# Side-chain changes in a nanobody against a Bacillota exonuclease domain-containing protein

The target is an exonuclease domain-containing protein from Bacillota.

Target sequence: MVKIFMDLEMNPISKNFNIDRNLCRNEVIQIGAVALDDNSSFIGEYEQMVKPQFSIAVASKVFHLTGITSDMVRNGLSFEKAMNDFSNWCDRISGNNPYEIYAWSDNDLIQLQQEMLIKELTYFFDMQFMNVWTDFQYIFCNLLGINAVLSLDKAVQALDMNFTGSQHSALSDAMNTAKLYLMVQNKEAFDKVMQPIKEMMEPSEPIGTQLGSVFNLEMFDFNDN

Starting nanobody, numbered sequentially like the target: QVQLQESGGGLVQAGGSLRLSCAASGNISIYAVFGWYRQAPGKERELVAGIGFLGRAYYADSVKGRFTISRDNAKNTVYLQMNSLKPEDTAVYYCAVRNIPLGPGLTFYRYWGQGTQVTVSS

Folding the sequences together gives this model.
């Protein structure tokens, strides 16, 4: 089964628009994805700029984190066209067979759901690409035996992996998620690399795990999303 | 929590019409997305029509132009007007609602009605 690893970059909705910001605060401005085949070989990649509907410009914080400029998004596809284009890419790279989508966290799926809802694009909710998601951050942190939320950057650093391309690009982050996935498939090698890190992270309380309680390890920063 | 009650099914001649109704009760979000689905014997359940909270509808290709979905937000009720019915439309029809929660994981949970039988005789 083909496995697709994806990431989104986002820009805040401008206050100038009459949008229920309690429902949706951001818009997608970049999609990045990579695909692995049944043999865990990279078989393709996807990158698409997306033109926001409810903002005037790319926010300064977003530009500094991602390098995405207002000119770049201005030339992007509309959100609807970008979602259909991505769905078509998923179907093509999988040979019209079932596939799985992995993202570092639930945030990307939640973003798509909220943005599709405020834009009245709910027909996407019944499409395959919206219904095959896996939160890989949750899986990865469970393998470490920690309750902390770990950013992609910190996960890559913890495993002493080289970053692919520019940090905070959607394609680079998708590739790094795929590399972390491949690392954890070799459990023996993963456990060997992670043994010293697990010892430094100290196990959380063994009984009565608190879902809202997260250890903040000074050696690792939380994802600030 | 959420309950769905379908009505309006039955037996009809080919070329005829039926109107299905689905009354929703319980804790329904104002952003809820409603849909009609159908399942024929030995087949998987398939989308027929859906409608967002602002009234934008979408349809499966097999029913486009013949079926119309609508909603009454004051009554939390969704309708499916089925015209020009064909024997191929014979199925159990299900109402569904995606009650849009704010939460982690699989936050996109879909609630189902019990179904109503539609039979189109040739």
């Amino acid at each position: 089964m083909v496995k697709i690893f994806m990431d989104l970059e986002m820009n805040p909705i401008s206050k100038n628009f009459n949008i229920d910001r309690n429902l949706c605060r951001n818009e997608v401005i970049q999609i990045g994805a990579v695909a692995l085949d049944d043999n865990s070989s990279f078989i393709g990649e996807y990158e698409q700029m997306v033109k926001p509907q409810f903002s005037i410009a790319v926010a300064s914080k977003v530009f500094h984190l991602t390098g995405i400029t207002s000119d770049m998004v201005r030339n992007g596809l509309s959100f609807e066209k970008a979602m259909n284009d991505f769905s078509n890419w998923c179907d093509r790279i999988s040979g019209n067979n079932p596939y799985e989508i992995y993202a570092w966290s639930d945030n990307d799926l939640i973003q798509l759901q909220q943005e599709m809802l405020i834009k009245e694009l709910t027909y996407f909710f019944d499409m395959q690409f919206m219904n095959v998601w896996t939160d890989f951050q949750y899986i990865f942190c469970n393998l470490l035996g920690i309750n902390a939320v770990l950013s992609l950057d910190k996960a890559v650093q913890a495993l002493d992996m080289n970053f692919t391309g520019s940090q905070h690009s959607a394609l680079s982050d998708a590739m790094n998620t795929a590399k972390l996935y491949l690392m954890v498939q070799n459990k023996e090698a993963f456990d060997k690399v992670m043994q010293p890190i697990k010892e430094m992270m100290e196990p959380s309380e063994p009984i009565g795990t608190q879902l809202g309680s997260v250890f903040n390890l000074e050696m690792f920063d939380f994802n600030d999303n | 929590q959420v309950q769905l009650q379908e009505s309006g099914g039955g037996l009809v001649q080919a070329g005829g019409s039926l109107r299905l109704s689905c009354a929703a009760s319980g804790n329904i979000s104002i952003y809820a997305v409603f849909g009609w689905y159908r399942q024929a014997p030995g087949k998987e359940r398939e989308l027929v029509a859906g409608i967002g909270f602002l009234g934008r509808a979408y349809y499966a290709d097999s029913v486009k132009g013949r079926f119309t979905i609508s909603r009454d937000n004051a009554k939390n009720t969704v309708y499916l007007q089925m015209n020009s019915l064909k024997p191929e439309d014979t199925a159990v029809y299900y109402c569904a609602v995606r009650n849009i929660p704010l939460g982690p994981g699989l936050t996109f949970y879909r609630y189902w009605g019990q179904g109503t039988q539609v039979t189109v005789s040739s």

All structures and binding effects described here come from computation rather than measurement.

## CDR2 and neighbouring loops

The first design changes nanobody tyrosine 58 to phenylalanine in CDR2 and threonine 107 to valine in CDR3, and ranks about level with the starting sequence, which remains the parent sequence. Tyr58 lies against target Thr122 and Tyr123 and hydrogen-bonds to Asp126, whereas Phe58, lacking the hydroxyl, keeps only the Tyr123 contact. Val107 loses the threonine's faint contacts with target Ile110 and Gln113. The pose shifts and CDR2 forms different hydrogen bonds, which may offset these losses.

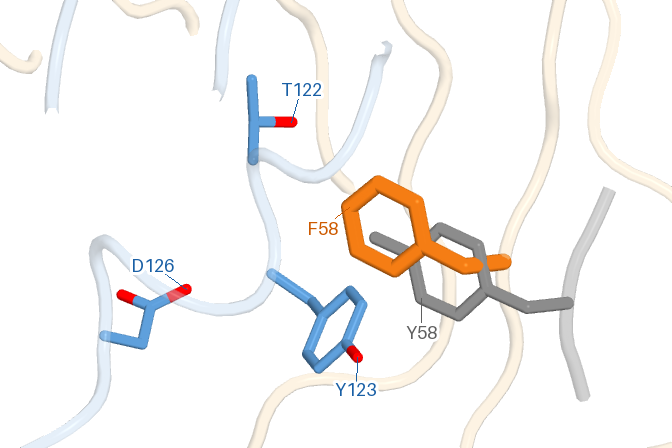
Tyrosine 58 to phenylalanine, with the old side chain gray, the new one orange, and target Thr122, Tyr123 and Asp126 blue. These views use one predicted model apiece and draw its polar contacts as dashes; some don't hold up in repeat predictions, and the text doesn't count them.

Changing tyrosine 31 to histidine in CDR1 and glycine 52 to lysine in CDR2 is predicted to diminish binding. Tyr31 hydrogen-bonds to target Asp20 and rests on Leu23 and Leu117, while Gly52 grazes target Thr122. The variant cannot be placed reliably, so both histidine's shorter reach and crowding by lysine remain possible causes.

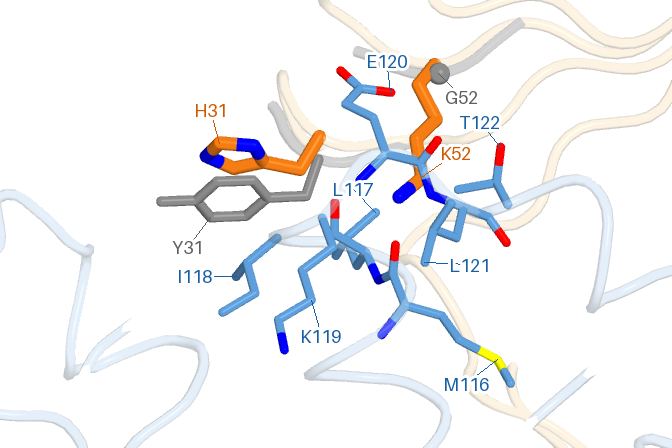
Tyrosine 31 to histidine and glycine 52 to lysine, laid onto the parent pose beside target Met116 through Thr122.

With glycine 55 changed to asparagine in CDR2, the design ranks worse. Gly55 only brushes target Glu120, and the new pose is uncertain. Contacts do not explain the result, though the loop may need glycine's backbone flexibility.

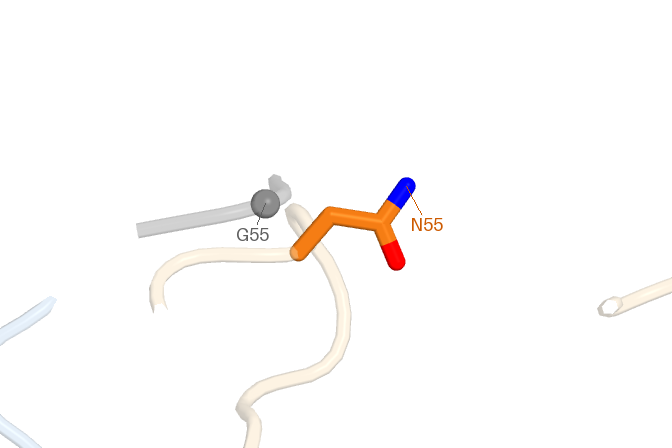
Glycine 55 to asparagine, with no target residue near enough to draw.

The next design pairs tyrosine 31 to alanine with phenylalanine 108 to leucine in CDR3, and ranks lower. It removes the hydroxyl that bonds to target Asp20 and the Phe108 ring that lies against target Gln113 and Phe125. No dependable pose emerges, and either loss could be responsible.

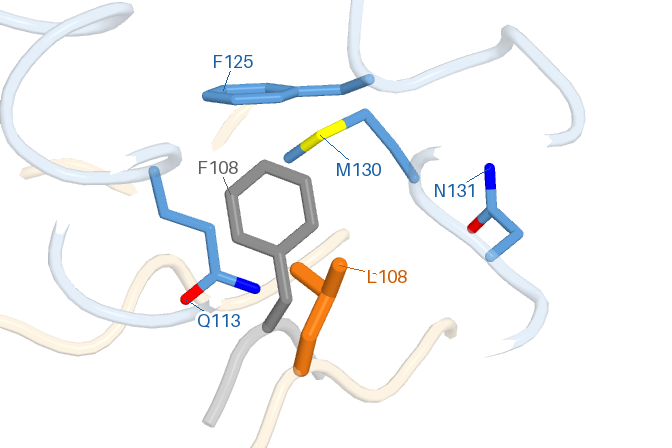
Phenylalanine 108 to leucine, near target Gln113, Phe125, Met130 and Asn131.

A single CDR2 change, phenylalanine 53 to isoleucine, is predicted to diminish binding. Phe53 sits against target Leu117, while the placement of Ile53 is unresolved. Both are hydrophobic, which suggests that the ring's shape or reach matters.

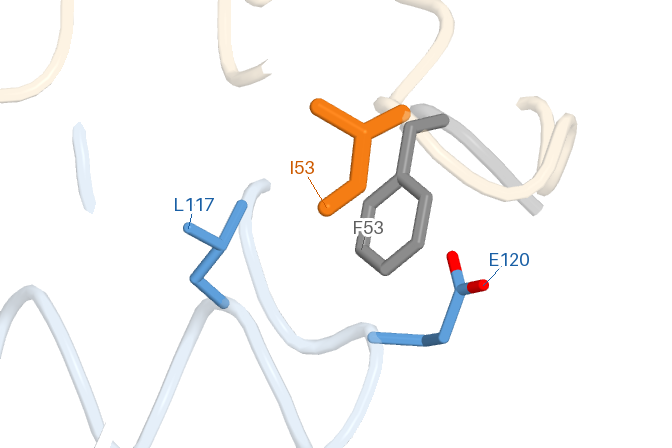
Phenylalanine 53 to isoleucine, with target Leu117 and Glu120.

Changing arginine 56 to lysine in CDR2 and leucine 106 to valine in CDR3 gives a design that ranks better and becomes the parent sequence. Lys56 still lies against target Glu120 but lacks arginine's hydrogen bond to its backbone. Neither side chain at nanobody position 106 makes a lasting target contact. Elsewhere, nanobody Arg98 gains a hydrogen bond to target Asn131, so the benefit may be indirect and cannot be assigned to either change.

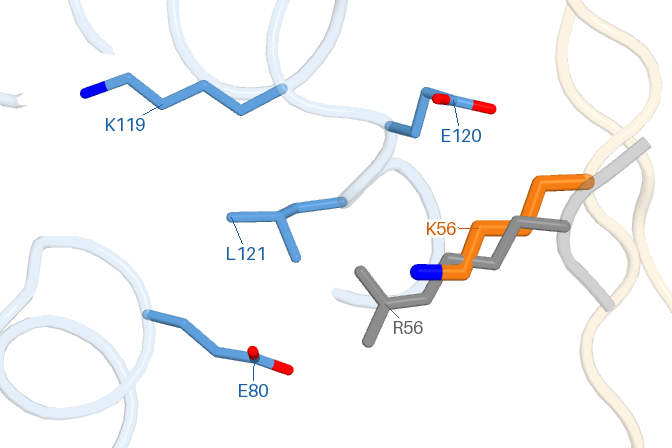
Arginine 56 to lysine, with target Glu80, Lys119, Glu120 and Leu121.

## The surface around target Phe125 and Leu23

When valine 33 is changed to alanine in CDR1, the design ranks far worse. In the parent sequence, Val33 nestles against target Thr122 and Phe125. The variant has no reliable pose, but removing two methyl groups plausibly leaves a gap in this packing.

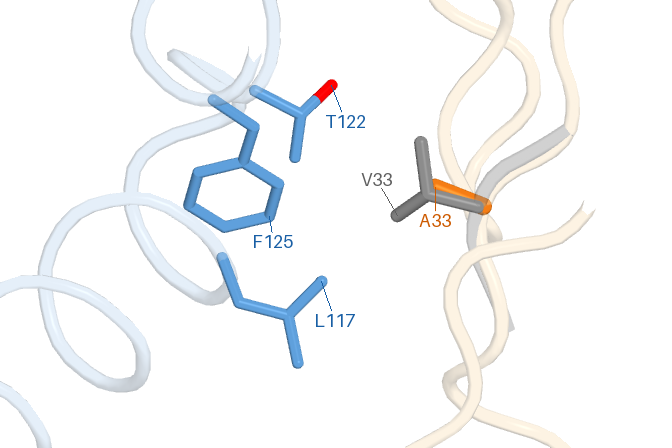
Valine 33 to alanine, laid onto the parent pose with target Leu117, Thr122 and Phe125.

Valine 33 to serine, combined with isoleucine 100 to valine in CDR3, is predicted to diminish binding sharply. Ile100 contacts target Leu117 and shares target Phe125 with nanobody Val33. The new arrangement is uncertain, but a small polar serine and a shorter valine would probably both cover this hydrophobic patch less well.

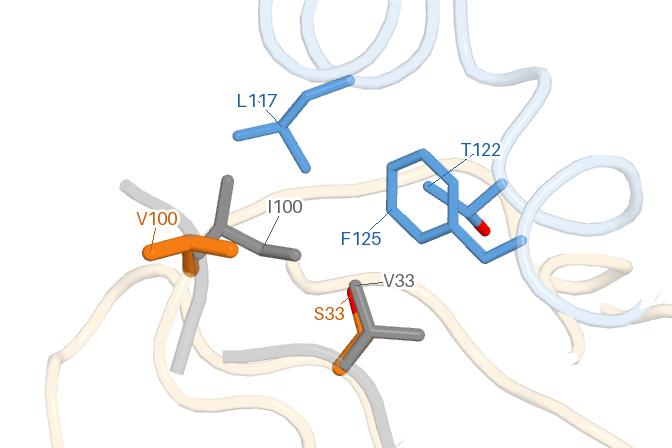
Valine 33 to serine and isoleucine 100 to valine, overlaid on the parent pose with target Leu117, Thr122 and Phe125.

Changing leucine 102 to tyrosine in CDR3 leaves the ranking essentially unchanged, and the parent sequence stays. Leu102 skims target Leu23 and Gln114, whereas the larger tyrosine settles against target Asn22 and Leu23. Closer contact here apparently adds little.

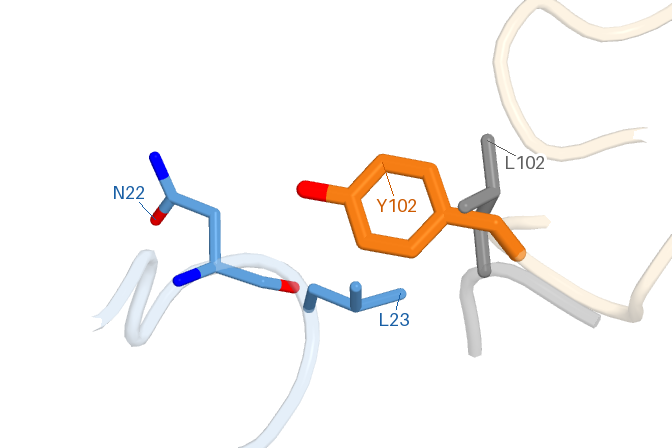
Leucine 102 to tyrosine, beside target Asn22 and Leu23.

## CDR2 at target Leu117 to Glu120

A design changing leucine 54 to alanine in CDR2 ranks lower. Leu54 rests along target Glu120, and alanine is probably too short to do the same, although its pose is not established.

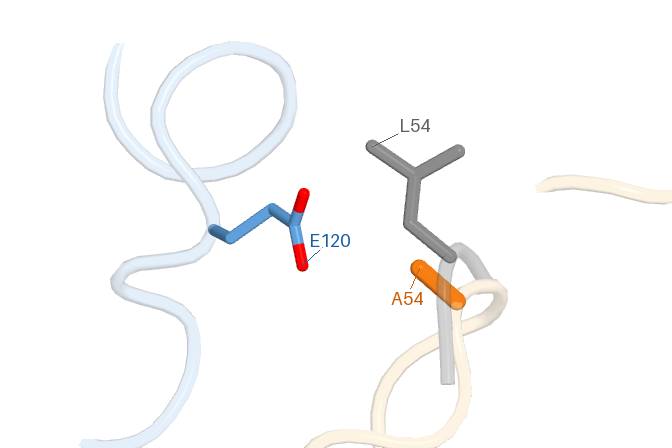
Leucine 54 to alanine, beside target Glu120.

Changing leucine 54 to arginine is predicted to boost binding greatly, and this design becomes the parent sequence. Arg54 preserves the contact with target Glu120 and adds a hydrogen bond to the backbone of target Ile118. Taken with the alanine result, this suggests that length supplies packing and a hydrogen-bonding tip adds to it. Positive charge may also suit the nearby glutamate.

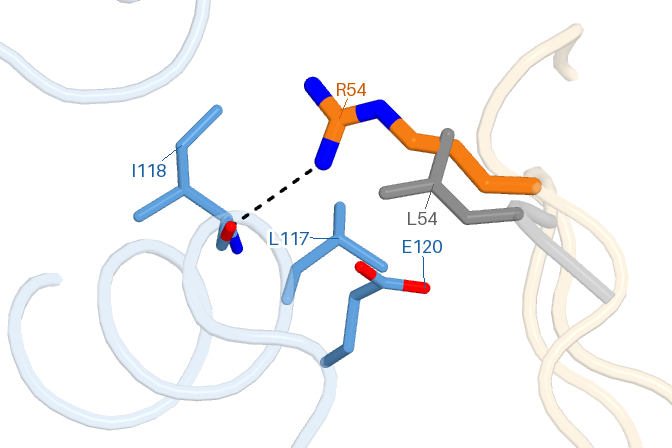
Leucine 54 to arginine, with target Leu117, Ile118 and Glu120.

Together, phenylalanine 53 to tyrosine and glycine 103 to lysine in CDR3 rank higher, and both are carried forward. Tyr53 keeps the ring's contacts with target Leu23 and Leu117. Gly103 lightly touches target Ile110, Gln114 and Phe222, while Lys103 grazes only Ile110. As the pose shifts, nanobody Arg54 gains a salt bridge with target Glu120, and nanobody Tyr31 leaves target Leu117. The salt bridge may explain the gain, but neither change is tested alone.

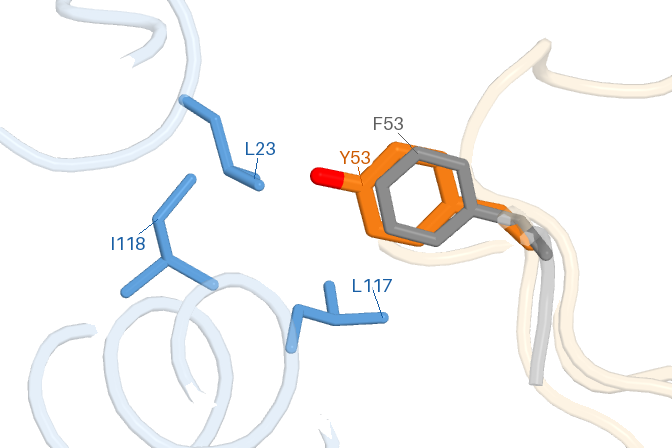
Phenylalanine 53 to tyrosine, with target Leu23, Leu117 and Ile118.

## CDR3 along target Asn107 to Gln114

With leucine 102 changed to valine and phenylalanine 108 to valine, the design ranks worse. Of leucine's marginal contacts with target Asn22, Leu23 and Gln114, Val102 retains only the first. In the shifted pose, Val108 loses target Phe125 and scarcely reaches Gln113, making the missing ring the likelier cause.

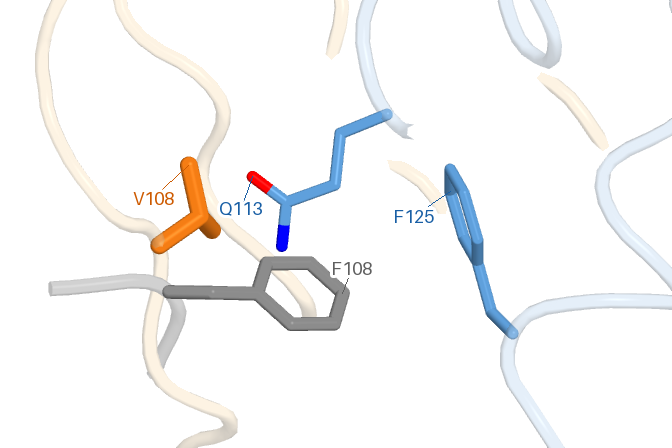
Phenylalanine 108 to valine, with target Gln113 and Phe125.

Pairing leucine 102 to valine with proline 104 to arginine makes no clear difference to the ranking, and neither change is kept. Val102 remains in slight contact with target Asn22 and Gln114. Arg104 lies against target Ile110, as proline does, and adds a hydrogen bond to target Asn107. Either both changes matter little or their effects cancel.

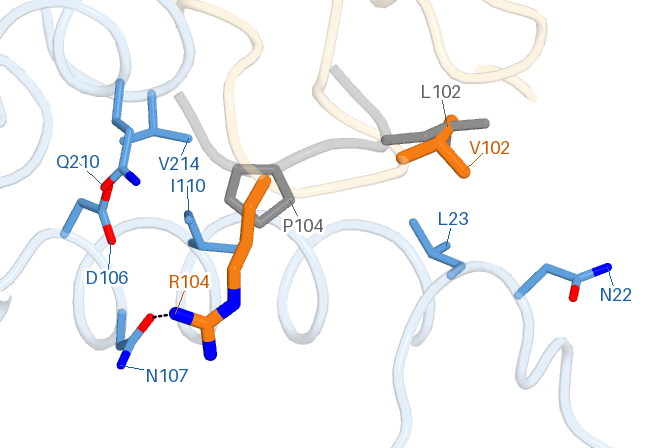
Leucine 102 to valine and proline 104 to arginine, with target residues including Asn22, Leu23, Asn107 and Ile110.

Changing valine 33 to alanine and phenylalanine 108 to valine produces a design that ranks far lower. Ala33 still meets target Thr122 and Val108 brushes target Gln113, but both lose target Phe125. The pose shifts, trading other contacts for hydrogen bonds between the CDR2 backbone and target Glu120. These apparently cannot replace the lost packing, consistent with the large penalty for Ala33 alone.

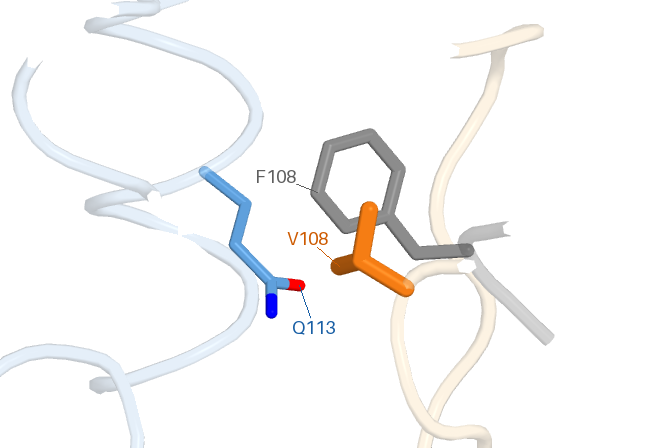
Phenylalanine 108 to valine beside target Gln113, with the parent nanobody laid onto the new pose.

## The whole interface

The best design ranks far better than the start. It carries phenylalanine 53 to tyrosine, leucine 54 to arginine, arginine 56 to lysine, glycine 103 to lysine and leucine 106 to valine, and its interface is predicted with confidence.

Final nanobody: QVQLQESGGGLVQAGGSLRLSCAASGNISIYAVFGWYRQAPGKERELVAGIGYRGKAYYADSVKGRFTISRDNAKNTVYLQMNSLKPEDTAVYYCAVRNIPLKPGVTFYRYWGQGTQVTVSS

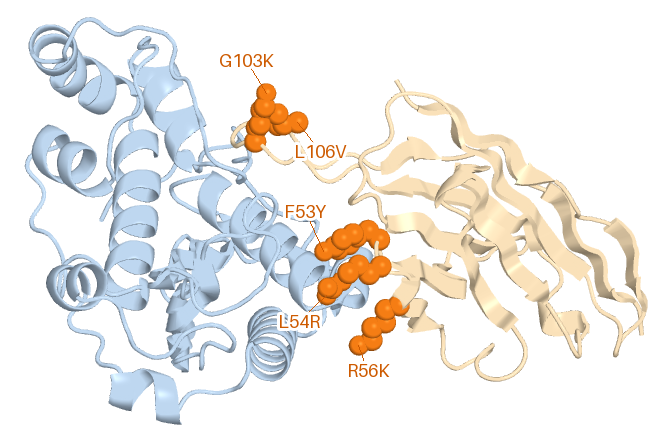
The final complex, with the target pale blue, the nanobody pale orange and side chains that differ from the start as orange spheres.

The predictions favor a binder that covers target Phe125 with hydrophobic side chains, most clearly Val33 and probably also Ile100 and an aromatic residue at 108. They also favor a ring at binder position 53, against target Leu23 and Leu117, and a long, positive hydrogen-bond donor at binder position 54, where arginine engages target Glu120 and the Ile118 backbone.

In the modelled complex, binder Tyr31 hydrogen-bonds to target Asp20. Target Asp126 takes hydrogen bonds from binder Tyr37 and Tyr58 and salt bridges from binder Arg98 and Arg110. Of the residues around Asp126, only Tyr58 is varied, and its hydroxyl appears dispensable in a paired change.

On the binder, the predictions argue against shrinking positions 33 or 54, losing the ring at 53 or placing asparagine at 55. Less certainly, they also disfavor replacing Tyr31 or Phe108, or putting lysine at 52. Extra contacts from positions 102 and 104 bring no clear predicted gain.